# Tuning a helical minibinder against orotate phosphoribosyltransferase

Target, orotate phosphoribosyltransferase from unclassified Nitrospirota: MDARQQLKEIIQKKALQIGRFTLAHGGESAYYIDAKQVINTPETGSLIGELIYGMIGDKHIDYIGGLMYGAIPIAFSVSHYAFYQQRKNIPVVSVRKEAKKHGTQKYIEGIIEKGGRIVVVEDVVSTGKSVLTAIERLKEAGLKIAMVISIVDRNMGGRESLRNYDYHPIFSIDELLTAS

Starting binder, 70 residues: MSRAERERQELIRGDREILEFFEARLRYLARLLREARERGDPDAAERARQLAEYVRQWYPIVEEMLAEAR

Predicted complex (target, then binder):
């Protein structure tokens, strides 16, 4: 069974709940998904690192990262795979939701150089607004966006919001809701 | 549960989950280091050591970000 199929089954078993759920904006959903239940383990981290590293392919990239906190385990999993398995150094960059009180980089954690190319990662994309905010902070810091990759896209407008970027979700929620 | 209570619970759970990620990663890297040493692979041992140092450098940064977010 390949890494994508293994990850799909883990998400379906551990991250996805079927039922009746109230959303943060007051609507209802027939499912709930919390990818953090699966992205925080070494085993799933190895699958995620391999999959995303392969999706990046031969593109020149300098950094991997995204909005705290969902992006952090994903970025570290890719960075670790790249370094340990492929001997390539891809440092992690994290974007804060709120500015630091001190320092010159108000929203960015990690060492960056202007003009650097970053792959932006996220655990779950719904409308895409939070990812776009993270992208704006990264661009303000002088970085170029090479790709945007999510573990799950919820089909709630994220593809449209990210239409100007090279955006690749690993799974759509529709695929996860369908038995394999 | 109120909206404010749900938001607070999600922050607390999120804090715990990200710190658990770093702790699990350090344990995994310690295993990789031991295994590399046992099989006589110093290059893999050095890579595992360097990754563990990188994770340790980030742990207090993430703790500070969590404390500031509260």
């Amino acid at each position: 069974m390949d890494a994508r199929q293994q990850l799909k089954e883990i998400i379906q078993k551990k991250a996805l709940q079927i039922g009746r759920f109230t959303l943060a904006h007051g609507g209802e959903s027939a499912y709930y998904i919390d990818a953090k239940q699966v992205i925080n383990t070494p085993e799933t981290g190895s699958l995620i690192g391999e999959l995303i590293y392969g999706m990046i392919g031969d593109k020149h990239i300098d950094y991997i990262g995204g909005l705290m906190y969902g992006a952090i385990p994903i970025a570290f999993s890719v960075s670790h795979y790249a370094f340990y398995q492929q001997r390539k150094n891809i440092p992690v960059v994290s974007v804060r939701k709120e500015a630091k009180k001190h320092g010159t980089q108000k929203y960015i954690e990690g060492i960056i150089e202007k003009g650097g190319r970053i792959v932006v990662v996220e655990d779950v994309v719904s409308t895409g607004k939070s990812v776009l905010t993270a992208i704006e902070r990264l661009k303000e810091a002088g970085l170029k966006i090479a790709m945007v990759i999510s573990i799950v896209d919820r089909n709630m407008g994220g593809r449209e919001s990210l239409r100007n970027y090279d955006y690749h979700p690993i799974f759509s929620i529709d695929e996860l809701l369908t038995a394999s | 549960m109120s909206r404010a209570e749900r938001e607070r619970q999600e922050l607390i759970r999120g804090d715990r989950e990200i710190l658990e990620f770093f702790e699990a990663r350090l344990r995994y890297l310690a295993r990789l280091l031991r295994e590399a040493r046992e099989r006589g692979d110093p290059d893999a041992a050095e890579r595992a050591r360097q990754l563990a140092e990188y994770v340790r450098q980030w742990y207090p940064i993430v703790e500070e970000m969590l404390a500031e977010a509260r």

The binder laid two helices across a target surface rich in aromatic residues. Target Ile72, Pro73 and Phe76 formed the middle, with His80, Phe83 and Tyr84 to one side and loops carrying Tyr69, Arg96 and Glu109 to the other. All structures and binding outcomes here were computed predictions, not assay measurements. Each variant was made from, and compared with, the best design so far, called the reference.

## Around target His80, Phe83 and Tyr84

Following Ala48→Asn in helix 2, the binder was predicted to bind far more weakly. Alanine had only grazed target Tyr84, whereas asparagine pressed against it. Binder Arg25, Leu32 and Arg47 lost their packing against target His80, Tyr84 and Arg87, respectively. The larger, polar side chain probably crowded a close-fitting patch.

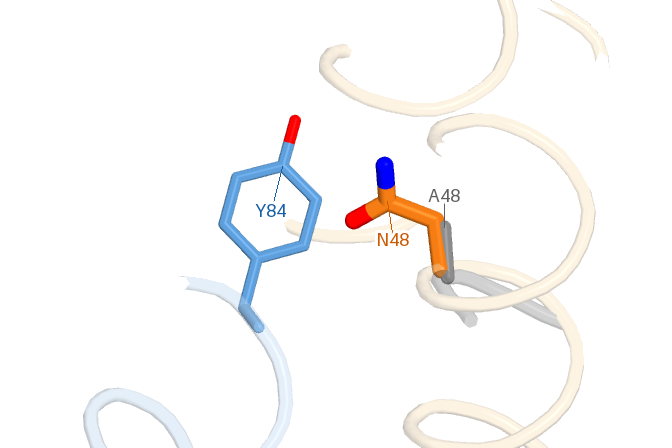
Ala48→Asn beside target Tyr84, with the old side chain gray, the new one orange and the target blue. In every panel, a dashed line is a polar contact in that particular model; the text follows the consensus of the predictions, so the two can differ.

Predicted affinity after Arg25→Lys in helix 1 stood about level with the reference. Arginine had hydrogen-bonded to target Ser77 and His80 and rested against the histidine. Lysine kept only the bond to His80, which apparently sufficed.

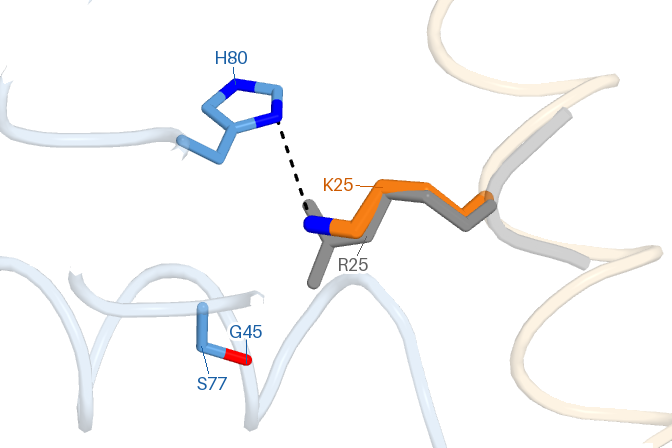
Arg25→Lys with target Gly45, Ser77 and His80.

Gln50→His in helix 2 left the modelled hold essentially unchanged. Both side chains lay against target Phe83, and the ring offered no evident advantage. The starting design remained the reference.

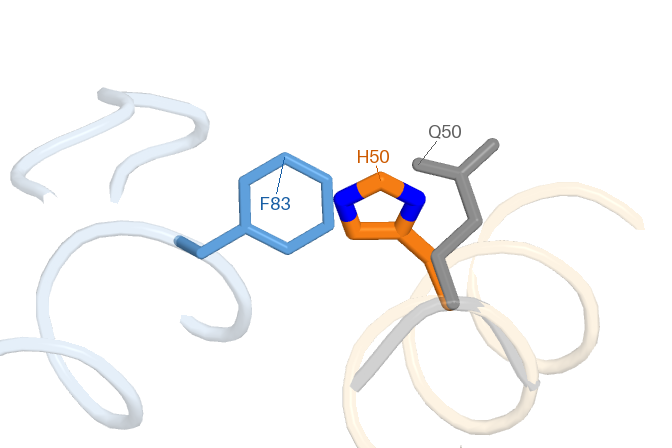
Gln50→His beside target Phe83.

## Along the margins of the interface

Following Pro60→Gly in helix 2, the binder was predicted to bind more strongly. Neither residue made lasting contact with the target. Binder Met65 traded packing against target Glu109 for Tyr69, and binder Arg25 stopped resting on target His80. Proline lacks the backbone NH needed for helical hydrogen bonding, so removing it may have let the helix settle differently. This variant became the reference.

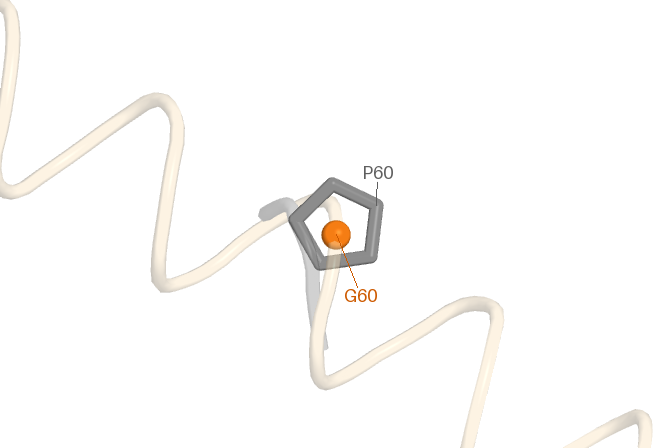
Pro60→Gly, with no target residue close enough to draw.

Computed affinity after Arg39→Gln in helix 1 roughly matched the new reference. A glancing contact with target Tyr84 disappeared, and binder Met65 regained target Glu109. The arginine seemed to contribute little.

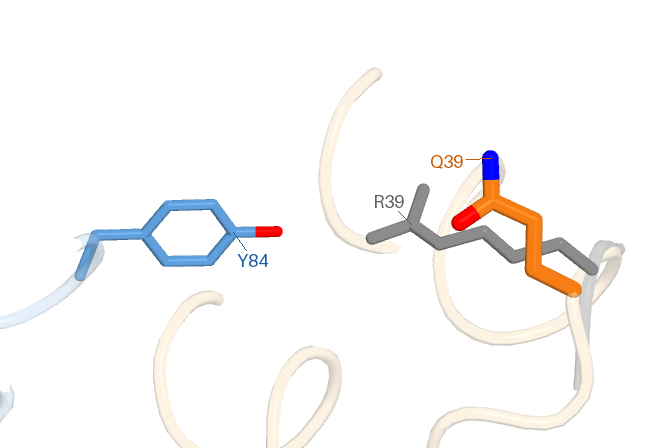
Arg39→Gln with target Tyr84.

Glu68→Pro in helix 2 made the predicted hold neither tighter nor looser. The salt bridge to target Arg96 vanished, as did one between binder Arg13 and target Asp34. Binder Ile61 left target Glu109, and binder Asp15 gained packing against target Tyr69 while binder Met65 lost it. Proline was perhaps tolerated because it sat so near the chain's end.

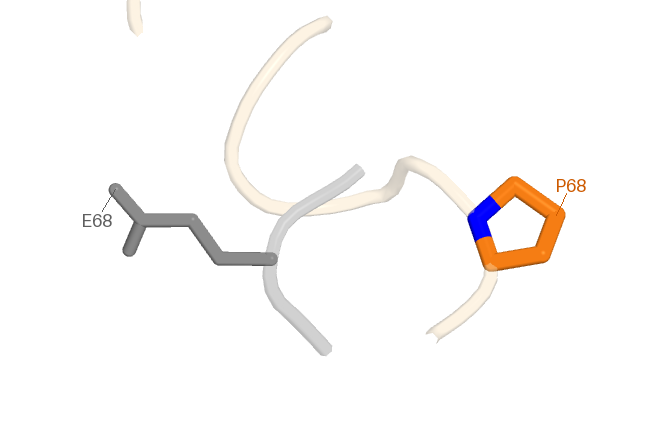
Glu68→Pro, with the old binder laid onto the new pose and no target residue close enough to draw.

With Gln50→Glu, the binder was expected to bind about as strongly as before. Glutamate still leaned on target Phe83, suggesting that this contact did not depend on a neutral amide.

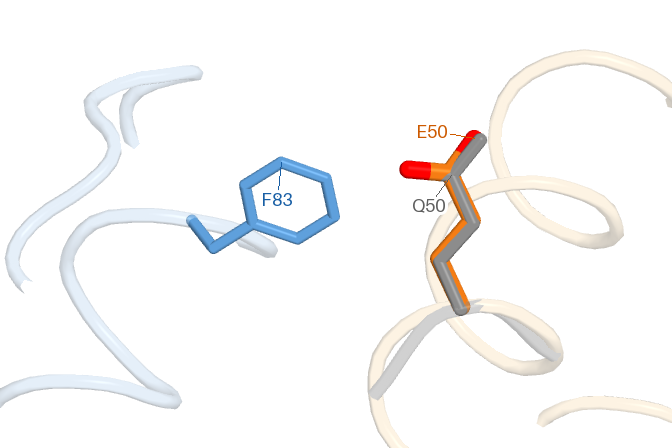
Gln50→Glu beside target Phe83.

Modelled affinity after Arg31→Met in helix 1 stayed near that of the reference. Arginine had merely brushed target Glu43, and methionine found no stable partner, so the charge was probably doing little. Binder Tyr54 also lost packing against target Val92, without evident cost.

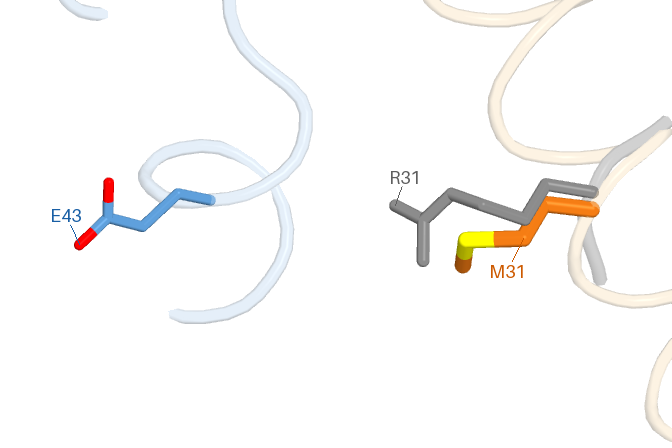
Arg31→Met with target Glu43.

Glu68→Asp had no clear effect on the computed hold. The shorter acid no longer formed the salt bridge to target Arg96. Together with the proline result, this suggested that the bridge was dispensable, as ion pairs exposed to water often are.

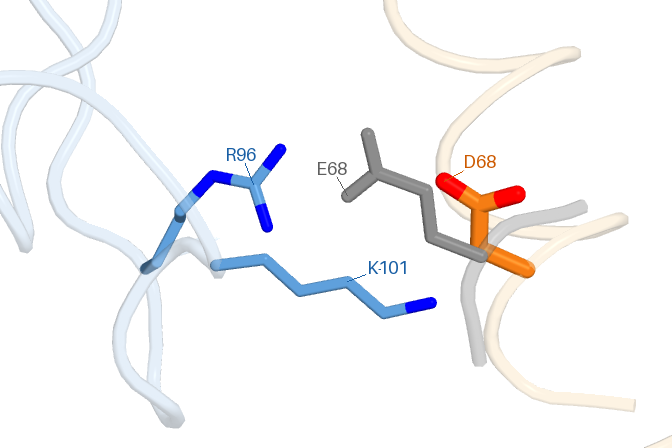
Glu68→Asp with target Arg96 and Lys101.

## The binding face of helix 1

Following Gly14→Arg, predicted binding was about as strong as before. Glycine had made no steady contact, while arginine reached target Tyr69 but brought its positive charge near target Lys97. Binder Met65 also picked up target Glu109. Added packing and charge repulsion may have cancelled out.

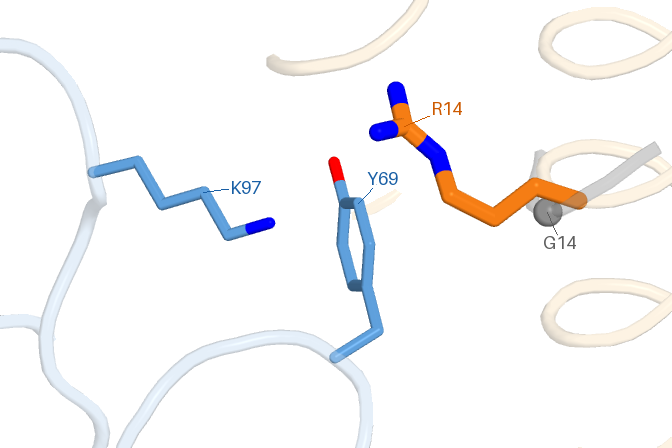
Gly14→Arg with target Tyr69 and Lys97.

Predicted affinity after Phe21→Leu fell below that of the reference. Phenylalanine had spanned target Asn40, Pro73 and Phe76, and leucine no longer reached Phe76. Binder Arg13 lost its salt bridge to target Asp34, from which binder Glu17 also moved away. New packing of binder Asp15 and Arg25 against target Tyr69 and Phe76, respectively, did not compensate. A broad aromatic ring probably covered this central patch better than a smaller, branched side chain.

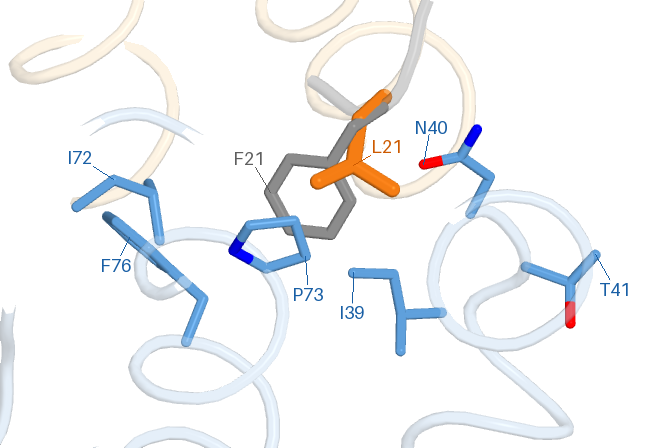
Phe21→Leu among target residues including Asn40, Ile72, Pro73 and Phe76.

Glu17→Gln left the modelled grip much as it was. Glutamate had sat near the like-charged target Asp34. Glutamine removed that pairing, lay against target Lys36 and made a backbone hydrogen bond to target Asn40. These favorable-looking contacts did not explain the lack of gain.

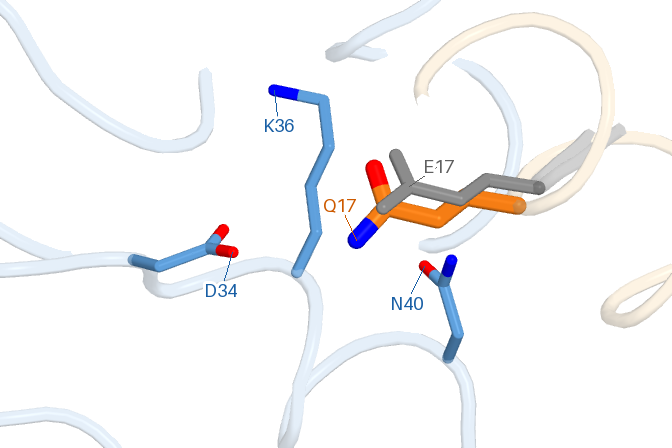
Glu17→Gln with target Asp34, Lys36 and Asn40.

After Tyr28→Leu, the binder was predicted to bind about as well as before. Tyrosine had covered target Pro42 and His80, which leucine only skimmed, and binder Tyr54 lost packing against target Val92. This ring appeared less important than that of binder Phe21.

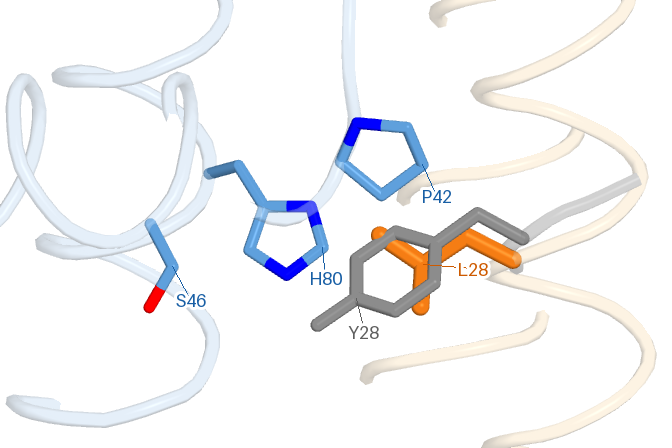
Tyr28→Leu with target Pro42, Ser46 and His80.

Computed affinity after Leu32→Ile was on a par with the reference. Both isomers met target Tyr84, suggesting that either hydrophobic shape would serve. Binder Leu29 lost contact with target His80, while binder Met65 gained target Glu109. The reference still carried only Pro60→Gly.

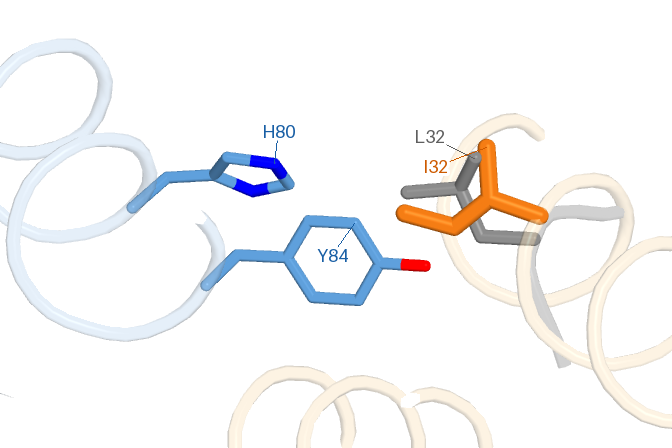
Leu32→Ile with target His80 and Tyr84.

## Helix 2, from target Phe83 to Tyr69

Gln50→Arg neither tightened nor loosened the predicted hold appreciably. Arginine rested against target Phe83 just as glutamine, histidine and glutamate had. The contact probably relied on the side chain's carbon atoms, whatever its charge.

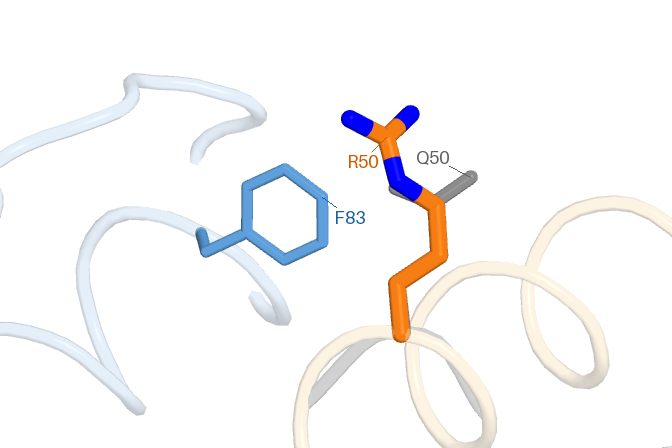
Gln50→Arg beside target Phe83.

Following Val62→Ser, the binder was predicted to bind more strongly. Valine had touched target Tyr69, whereas serine had no steady target contact. Instead, binder Leu11 made a backbone hydrogen bond to Tyr69 and nestled against it and target Lys97. Binder Phe22 lost contact with target Ile72, and target Asp34 lost both its salt bridge with binder Arg13 and its unfavorable proximity to binder Glu17. The smaller residue may have made room for the Tyr69 loop to settle against helix 1. This substitution was kept.

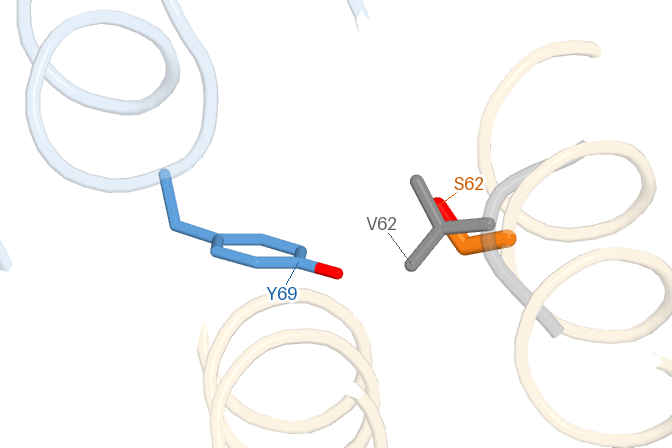
Val62→Ser with target Tyr69.

## The interface as a whole

The best design combined Pro60→Gly and Val62→Ser. It was predicted to bind far better than the start, with a confidently modelled interface.

Final binder: MSRAERERQELIRGDREILEFFEARLRYLARLLREARERGDPDAAERARQLAEYVRQWYGISEEMLAEAR

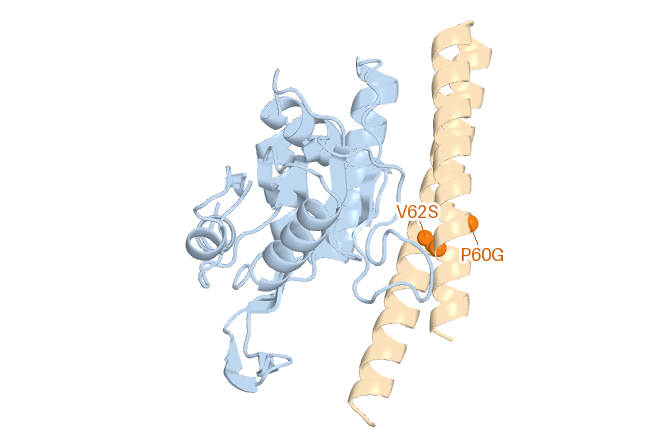
The final complex, with the target pale blue, the binder pale orange and the side chains that differ from the start as orange spheres.

The predictions favored a binder that covered the target's aromatic surface with hydrophobic side chains. Binder Ile18, Phe21, Phe22, Tyr54 and Trp58 carried the region around target Pro73 and Phe76, while binder Leu29, Leu32, Ala44, Arg47 and Leu51 covered the stretch from target His80 to Tyr84. Of these, only positions 21 and 32 were varied, so the case for the others rested on contacts alone.

On the binder, the predictions favored an aromatic ring at 21, a small residue at 48, glycine over proline at 60, and serine over valine at 62, with Leu11 and Asp15 engaging target Tyr69. They accepted arginine or lysine at 25, leucine or isoleucine at 32, and varied chemistry at 50 and 68. Adjusting peripheral charges brought no predicted gain. The changes to avoid were trading binder Phe21 for a smaller aliphatic residue and putting polar bulk at binder position 48, against target Tyr84.